A phenylalanine on an exposed strand lay at the centre of the binding site on the target, a DUF3168 domain-containing protein from Eubacteriales. Nonpolar neighbours extended this patch, and basic side chains flanked it. All structures and binding outcomes described here were computed predictions, and none was measured in an experiment.

Target sequence: MYNDILDAVVGRLRELFGDEYGICTEPAEQGTNGPCFFVQLQESTEKPMIGPRYFRKTEILIRYQPEETPGIVREMNRAAEVLMNGMESVTLADGSRLRGTGRSALPDLERRQLIFRVSYNLFVIKTRQEETTMETIEIEKGMVK

Starting minibinder, 63 residues: SLGARLAQLREQMAIVREHIANPLKLDESETLARQLESYRAFLREEQRVYAEVLAAYERSGGN

A model of the two together, with the target as the first chain:
């Protein structure tokens, strides 16, 4: 699921900004000579719900490094608006559209980057539970119900 | 404690109610309707558990 969300965010960035913008998801990747996005899973947490359900929060961090330009402040503001509107939803490989929540855009002039955060949250079901005390043989096999 | 369990259940119900009002998925109306039906059933289940724990809490004198 985490990589599916990451892929959906990358795909959405390509829709919003086009091929002239680099997109990097690994630390060893080099940016382009032009503008570049760095995309990563920032944090994921789960809160237990009743029964087999959990509420999973998944926060994605997008760092935008604009091309060197005299108007860098205005460019970061433009990109922030595009991201704020455009990351309202993303589409997973299975066609599901997820709602983006907790969106924030923070210009960092010292690093010459726009820092954008968005969460794509889900209720997840973990259906295997042990319903009764199992014999030692069942435990050694790692069986769950 | 029962009081801690009640607080946990209230928080869980708030999460579910938020996502009935603001769905996590923005799919076509049929998929959205199934999502909302699932969330409402989930909320009803939590409300039943809350009522049971509340009754136990009141019988225990607030323990």
């Amino acid at each position: 699921m985490y990589n599916d969300i990451l892929d959906a965010v990358v795909g959405r960035l390509r829709e919003l900004f086009g091929d002239e913008y680099g997109i990097c998801t690994e630390p060893a990747e080099q940016g382009t000579n032009g503008p570049c996005f760095f995309v990563q899973l920032q944090e994921s947490t789960e809160k237990p719900m009743i029964g087999p359900r959990y509420f999973r929060k998944t926060e994605i961090l997008i760092r935008y490094q604009p091309e060197e330009t005299p108007g860098i402040v205005r460019e970061m503001n433009r990109a922030a608006e595009v991201l704020m509107n455009g990351m309202e939803s993303v589409t997973l490989a299975d066609g599901s559209r997820l709602r983006g929540t907790g969106r924030s855009a923070l210009p960092d002039l010292e690093r010459r980057q726009l820092i954008f955060r968005v969460s794509y949250n889900l209720f997840v079901i973990k259906t295997r539970q042990e319903e009764t005390t199992m014999e030692t043989i069942e435990i050694e096999k790692g069986m769950v119900k | 404690s029962l009081g801690a369990r009640l607080a946990q259940l209230r928080e869980q119900m708030a999460i579910v109610r938020e996502h009935i009002a603001n769905p996590l998925k923005l799919d076509e109306s049929e998929t959205l309707a199934r999502q909302l039906e699932s969330y409402r059933a989930f909320l009803r289940e939590e409300q039943r558990v809350y009522a049971e724990v509340l009754a136990a809490y009141e019988r225990s004198g607030g323990n």

That phenylalanine, target Phe123, was covered by Ile15, Val16 and His19 from helix 1 of the binder and by Tyr39 and Phe42 from helix 2. On one side, the helices met target Lys47, Met49, Ile50 and Arg53. On the other, the end of helix 1 and the following loop ran along target Arg97 and Arg99. Each candidate was made from, and compared with, the best design so far, called the parent.

## Candidate 1: positions 26 and 32

Mutating Leu26 to Gly and Leu32 to Tyr, both in the binder's loop, gave a predicted gain. Leu26 had rested against target Arg97 and Arg99 and shared a backbone hydrogen bond with Arg97, whereas glycine only grazed Arg97. Tyr32 packed against Arg97, as aromatic rings often do with arginine, where the leucine had made no lasting contact. The binder also shifted on the target, and neither mutation could be credited alone. Both were carried forward.

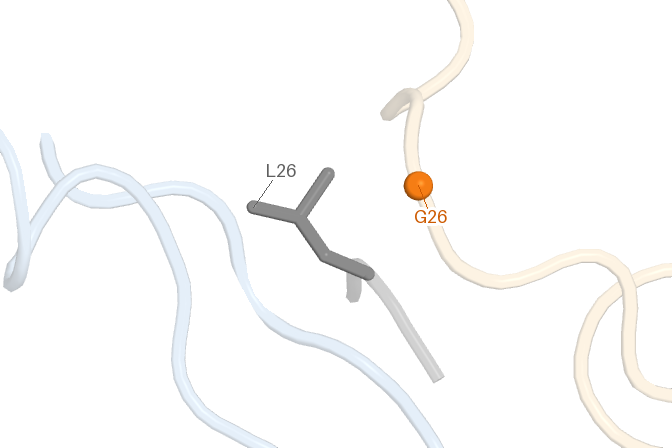
Leu26 to Gly, with the old binder laid onto the new pose, the old side chain gray and the new one orange; target residues, blue in other close-ups, were too distant to draw. Each close-up shows one of several predicted models, with close polar atoms joined by dashes; a bond that most other predictions lack is treated as absent in the text.

## Candidate 2: positions 22 and 24

Asn22 to Val and Leu24 to His, at the end of helix 1, left predicted binding about the same. The backbone of Asn22 had hydrogen-bonded to target Arg99, which valine scarcely reached. Histidine kept the leucine's contact with target Arg97 but not those with Ser89 and Arg99. New interactions elsewhere, including binder His19 against target Asn121, may have compensated. The parent was retained.

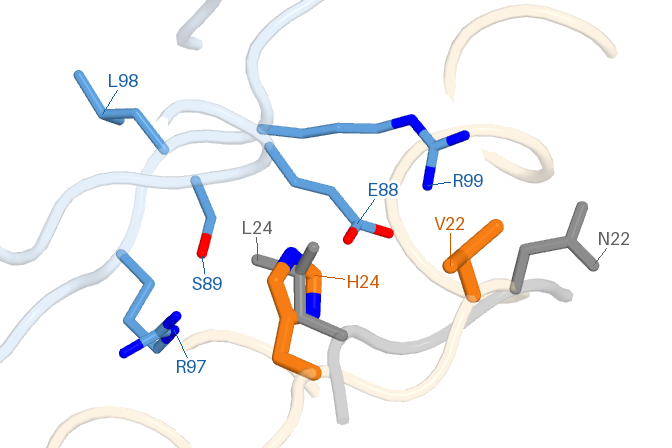
Leu24 to His and Asn22 to Val, near target Ser89, Arg97 and Arg99.

## Candidate 3: position 23

With Pro23 mutated to Phe, predicted binding was stronger. The proline, late in helix 1, had only brushed target Arg99. Phenylalanine lay against both Arg97 and Arg99, and its backbone hydrogen-bonded to Arg97, while binder Leu24 gave up its contacts there. A broad ring probably suited the arginines, and removing proline may also have freed the backbone to adjust. This candidate became the parent.

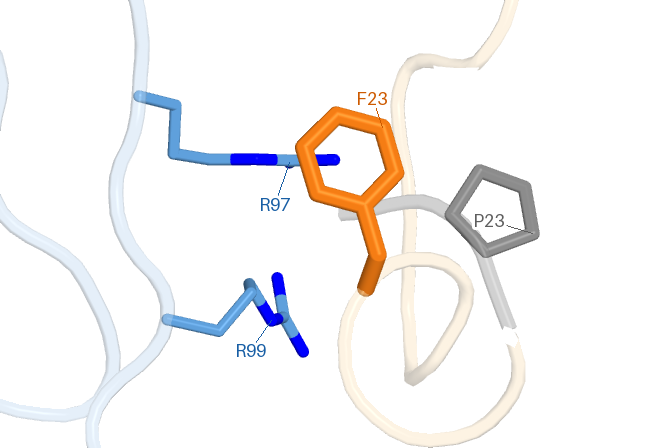
Pro23 to Phe, beside target Arg97 and Arg99.

## Candidate 4: positions 35 and 39

In helix 2, Gln35 to Leu and Tyr39 to Thr caused a large predicted loss. Gln35 had touched target Ser96 and hydrogen-bonded to the backbone of Arg97. Leucine, whose side chain cannot make that bond, lay against target Lys141 and Gly142 instead. Tyr39 had packed against target Phe123 and bonded to the Gly142 backbone, but the short threonine hardly reached Phe123. Either change could have been responsible, and neither was kept.

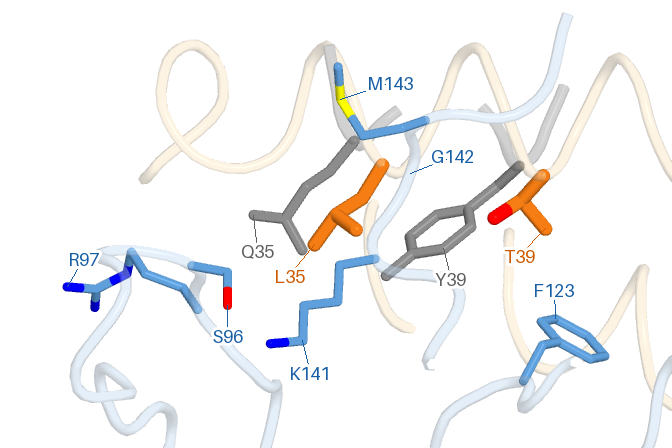
Gln35 to Leu and Tyr39 to Thr, with target Ser96, Arg97, Phe123, Lys141 and Gly142.

## Candidate 5: position 42

The single mutation Phe42 to Tyr made a better predicted binder and was adopted. This helix 2 ring stayed against target Arg53 and Phe123 but left Met49 and Ile50, while binder Leu9 and Val49 came into contact with Ile50. The added hydroxyl showed no hydrogen bond at this stage, so the benefit may have come from rearranged packing.

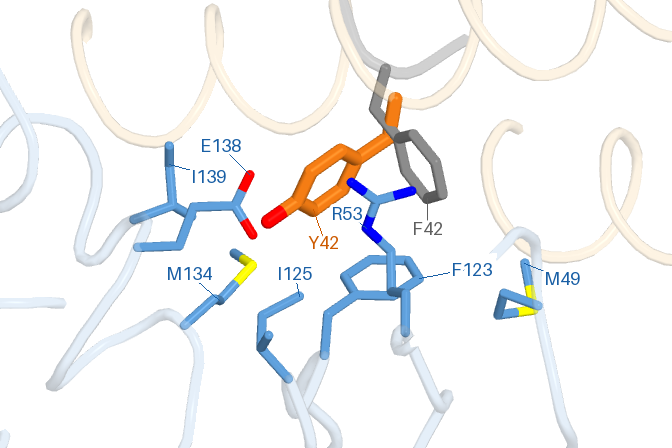
Phe42 to Tyr, among target residues including Met49, Arg53, Phe123 and Ile125.

## Candidate 6: positions 26 and 38

A candidate carrying Gly26 to Leu and Ser38 to Thr outperformed the parent in silico and replaced it. The restored loop leucine again lay against target Arg97 and Arg99, where glycine had made no stable contact. Position 38, in helix 2, had no consistent partner before or after. Renewed cover of the arginines was a plausible cause, but the binder also shifted and the mutations were not separated. Since leucine had been removed in an earlier predicted gain, its value may have depended on its neighbours.

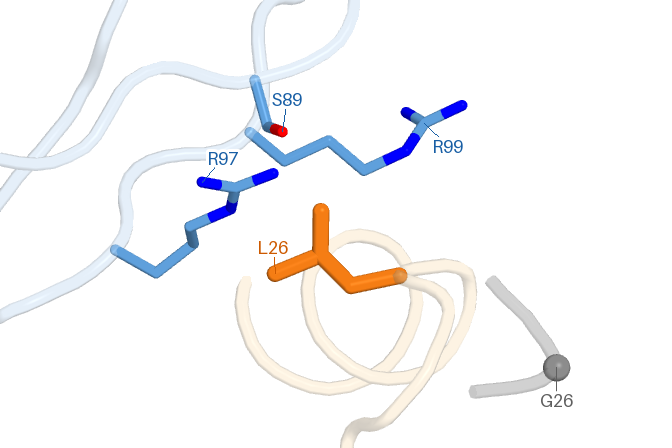
Gly26 to Leu, with the old binder laid onto the new pose, near target Ser89, Arg97 and Arg99.

## Candidate 7: position 12

Shortening Gln12 to Asn in helix 1 was predicted to be harmless, though no improvement. Asparagine still touched target Met49 but lacked the glutamine's hydrogen bond to the backbone of Pro48. That bond therefore seemed dispensable, at least while a small amide filled the position. The parent kept Gln12.

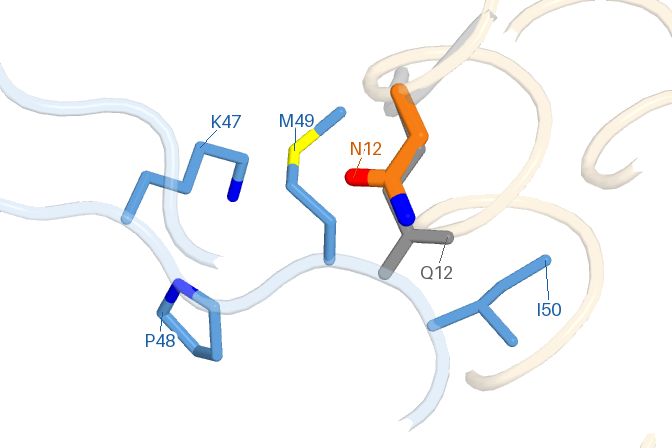
Gln12 to Asn, alongside target Lys47, Pro48, Met49 and Ile50.

## Candidate 8: positions 15 and 46

Ile15 to Trp together with Glu46 to Tyr made predicted binding far weaker. In the parent, Ile15 fitted against target Lys47 and Phe55, and Glu46 touched target Ile50 and formed a salt bridge with Arg53. The candidate could not be placed reliably, so its contacts were unknown. Tryptophan may have been too bulky, and tyrosine removed a complementary charge. Both were discarded.

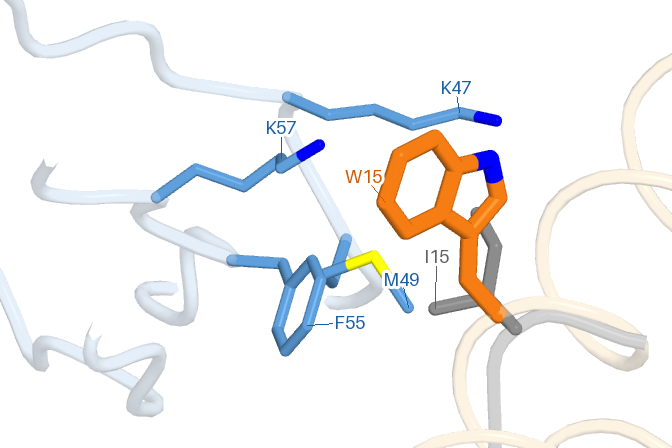
Ile15 to Trp, with target Lys47, Met49, Phe55 and Lys57.

## Candidate 9: positions 11 and 45

Changing Glu11 to Trp and Glu45 to Asn produced a poorer predicted binder. Glu11 in helix 1 had formed a salt bridge with target Lys47, and Glu45 in helix 2 had done so with Arg53 while resting on Ile50. Both neutral replacements made only marginal contact with those residues. This suggested that charge pairing mattered along this basic edge, without showing which pair mattered more. The glutamates stayed.

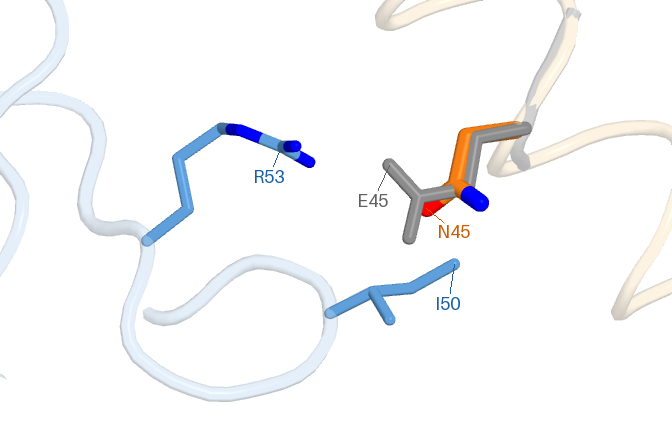
Glu45 to Asn, facing target Ile50 and Arg53.

## Candidate 10: positions 45 and 46

The adjacent helix 2 mutations Glu45 to Asp and Glu46 to Gln were predicted to be harmful together. Each glutamate had contacted target Ile50 and paired with Arg53. Asp45 kept the salt bridge but lost the packing, whereas Gln46 kept the packing but lost the salt bridge. Reduced negative charge beside Arg53 was a likely cause, although looser cover of Ile50 may have contributed. The parent was unchanged.

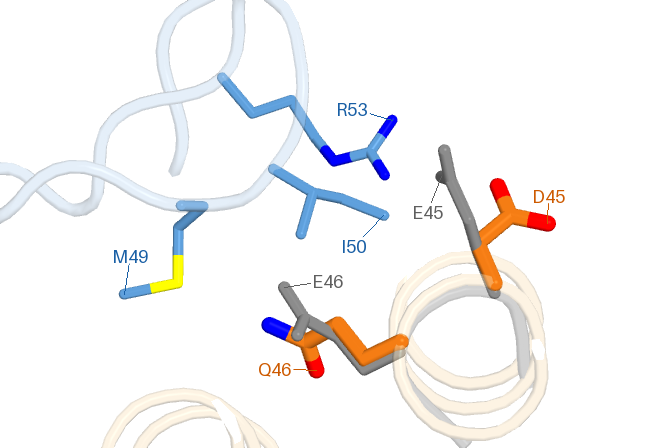
Glu45 to Asp and Glu46 to Gln, near target Met49, Ile50 and Arg53.

## Candidate 11: position 45

On its own, Glu45 to Asp made little difference to predicted binding. With Glu46 still present, the shorter acid maintained both the salt bridge to target Arg53 and the contact with Ile50. The preceding loss therefore probably arose from neutralising position 46, alone or in combination with the aspartate. The mutation was not carried forward.

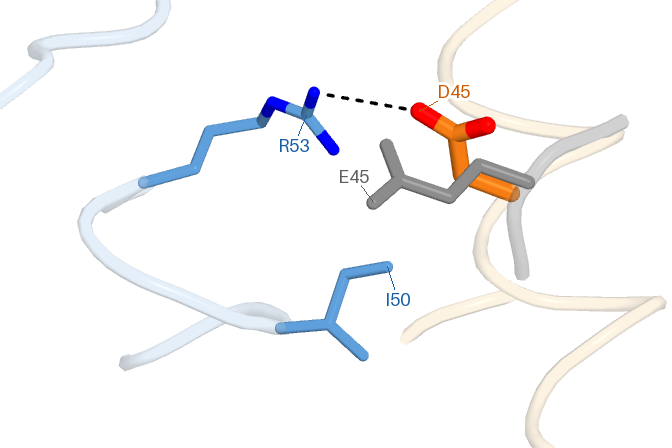
Glu45 to Asp, beside target Ile50 and Arg53.

## Candidate 12: positions 12 and 42

Combining Gln12 to Ile with Tyr42 to Phe led to a large predicted loss, and no dependable model of the complex emerged. Gln12 had bonded to the target backbone at Pro48 and touched Met49, while Tyr42 had lain against target Arg53 and Phe123. Phenylalanine reversed an earlier helpful mutation, and the branched, nonpolar isoleucine may have fitted poorly beside exposed backbone where asparagine had been tolerated. Neither was retained.

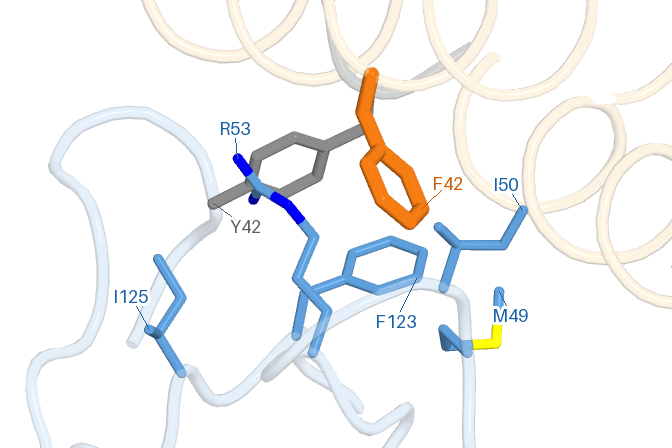
Tyr42 to Phe, with target Met49, Ile50, Arg53 and Phe123.

## Candidate 13: positions 16 and 28

Val16 to Ile in helix 1 and Glu28 to Asp in the loop were jointly predicted to be helpful. Valine had touched target Phe123, and the slightly larger isoleucine reached Met49 as well. Asp28 only skimmed target Arg97, where glutamate had made no persistent contact, and binder Asn22 gained hydrogen bonds and packing with target Arg99. Better filling of the nonpolar patch or a resettled loop could have explained the result. Both mutations passed into the new parent.

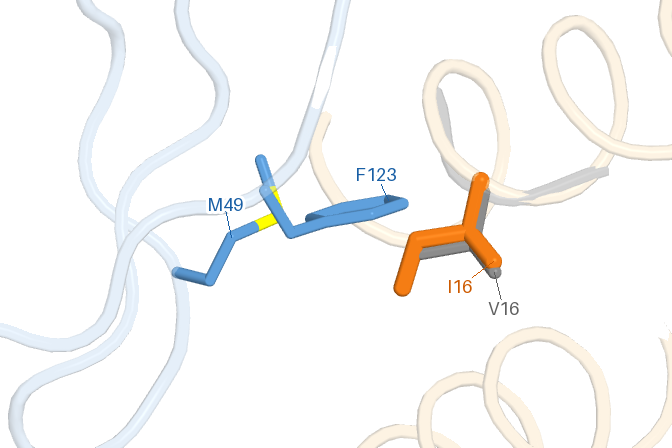
Val16 to Ile, next to target Met49 and Phe123.

## Candidate 14: positions 34 and 35

With Arg34 to Trp and Gln35 to Tyr in helix 2, the design underperformed severely in silico and was dropped. Arg34 had lain along target Met143 and Val144. Gln35 had contacted target Ser96 and Gly142 and bonded to the Arg97 backbone. The candidate's position was too uncertain to assign contacts, but adjacent large rings may have crowded this region or disrupted the glutamine's anchoring role.

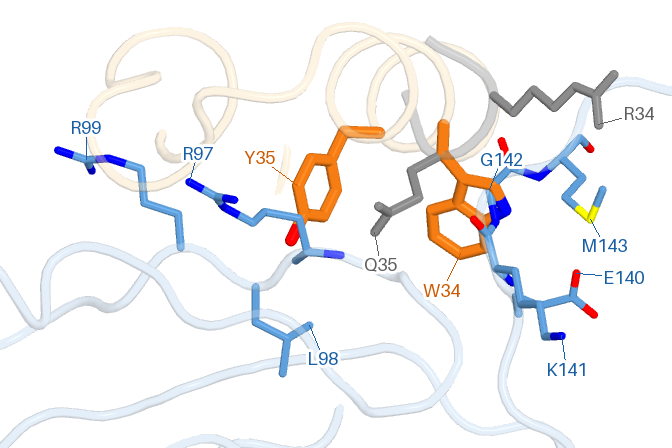
Arg34 to Trp and Gln35 to Tyr, laid onto the parent's pose, near target Arg97, Gly142 and Met143.

## Candidate 15: positions 12 and 34

Gln12 to Lys plus Arg34 to Leu yielded a far poorer predicted binder, again without a trustworthy placement. In the parent, Gln12 met target Pro48 and Met49, and Arg34 met target Met143 and Val144. Lysine would have brought positive charge near target Lys47 and Arg53, so repulsion was one possible explanation, though an effect of leucine could not be excluded. The parent stood.

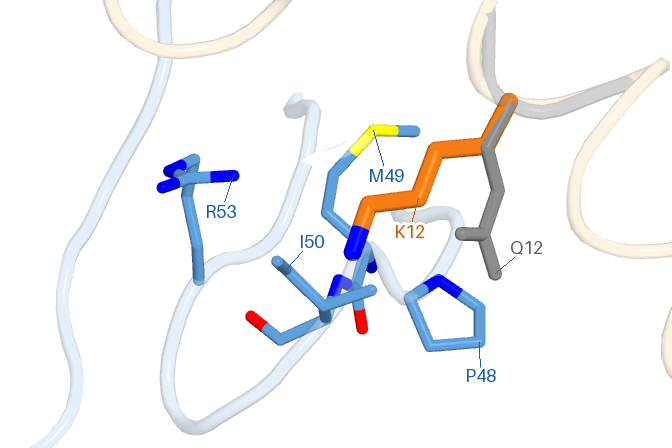
Gln12 to Lys, laid onto the parent's pose, with target Pro48, Met49, Ile50 and Arg53.

## Candidate 16: positions 12 and 32

After Gln12 to Asn and Tyr32 to Arg, predicted binding was essentially unchanged. Asparagine stayed against target Met49 and hydrogen-bonded to Lys47 in place of the Pro48 backbone. Arg32 lost the tyrosine's contact with target Arg97, but binder Thr31 now packed there, perhaps making up for it. Neither mutation was adopted.

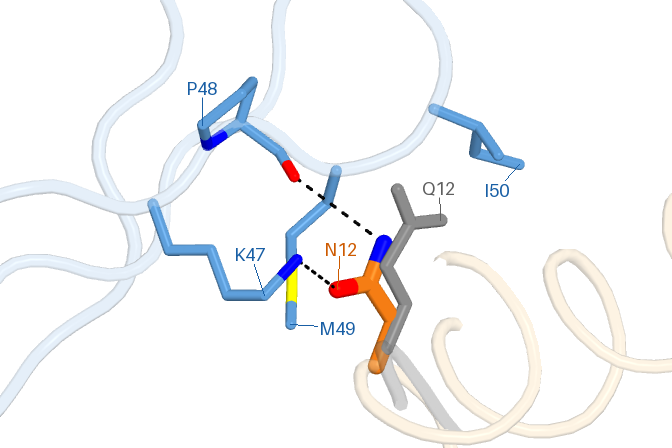
Gln12 to Asn, near target Lys47, Pro48 and Met49.

## Candidate 17: positions 34 and 42

Arg34 to Ala with Tyr42 to Phe roughly matched the parent in silico and did not replace it. Alanine gave up the contacts with target Met143 and Val144. Phenylalanine remained against target Arg53 and Phe123 but lost the packing and hydrogen bond that Tyr42 had by then formed with Glu140. These interactions seemed expendable here, possibly offset by binder Phe23 returning to target Arg97. This pointed tentatively to positions 12 and 35 as the sources of the losses in candidates 12, 14 and 15.

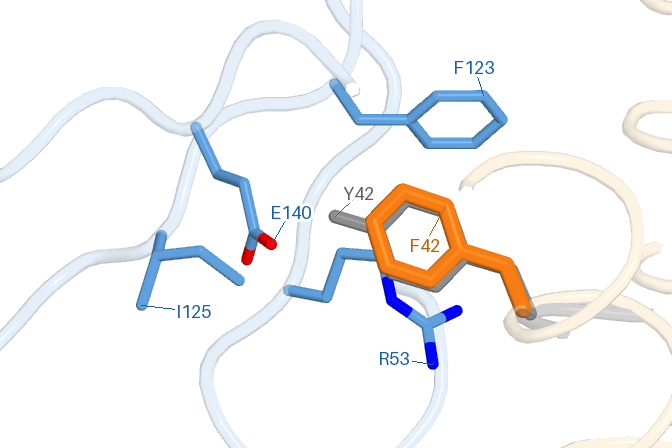
Tyr42 to Phe, among target Arg53, Phe123, Ile125 and Glu140.

## Candidate 18: position 22

Mutating Asn22 to Ser brought neither a predicted gain nor a loss. Asparagine had packed against target Arg99 and hydrogen-bonded to its side chain and backbone. Serine lost the packing but still bonded to Arg99 through its own hydroxyl and backbone, which apparently sufficed. Asn22 was left in place.

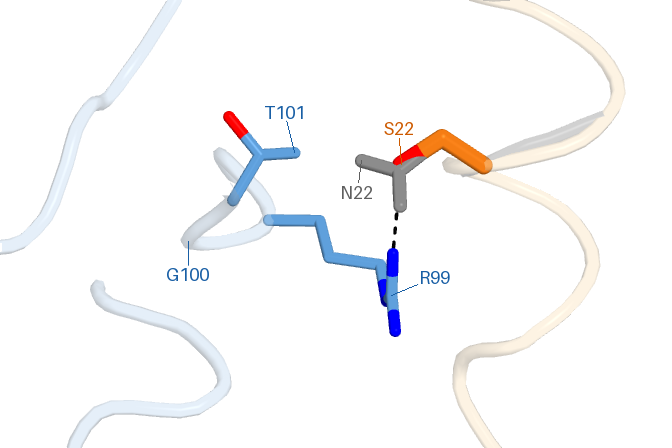
Asn22 to Ser, beside target Arg99, Gly100 and Thr101.

## The final design

The best design overall was candidate 13, a far better predicted binder than the starting design. It carried Val16 to Ile, Pro23 to Phe, Glu28 to Asp, Leu32 to Tyr, Ser38 to Thr and Phe42 to Tyr, and its interface was modelled with confidence.

Final sequence: SLGARLAQLREQMAIIREHIANFLKLDDSETYARQLETYRAYLREEQRVYAEVLAAYERSGGN

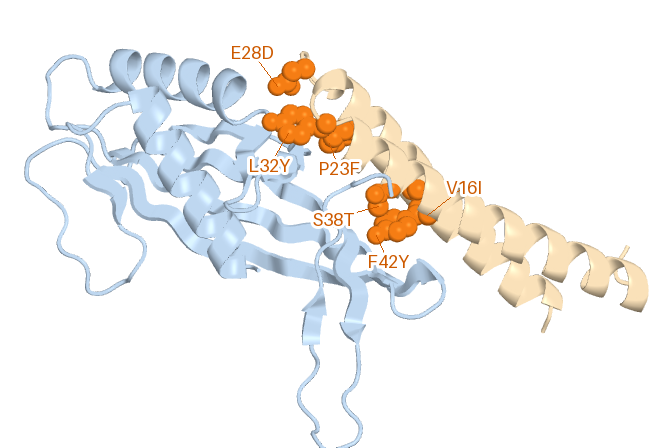
The final complex, with the target pale blue, the binder pale orange and side chains differing from the start as orange spheres.

## What the predictions favored

At the centre, the predictions favored medium-sized nonpolar side chains at binder positions 15 and 16 and rings at 19, 39 and 42, together covering target Met49, Phe55 and Phe123. Acids at binder positions 11, 45 and 46 complemented target Lys47 and Arg53, with either acid accepted at 45. Neutral amides suited the exposed target backbone: glutamine or asparagine at position 12, and glutamine at 35.

Around target Arg97 and Arg99, binder Asn22, Leu26 and Tyr32 supplied contacts, although positions 22 and 32 tolerated substitution. Phenylalanine was preferred to proline at 23, even though its direct contacts did not persist in the final model.

The changes to avoid, all inferred from paired mutations, were isoleucine or lysine at 12, tryptophan at 15, leucine or tyrosine at 35, a small residue at 39, and removal of the negative charges facing target Lys47 and Arg53.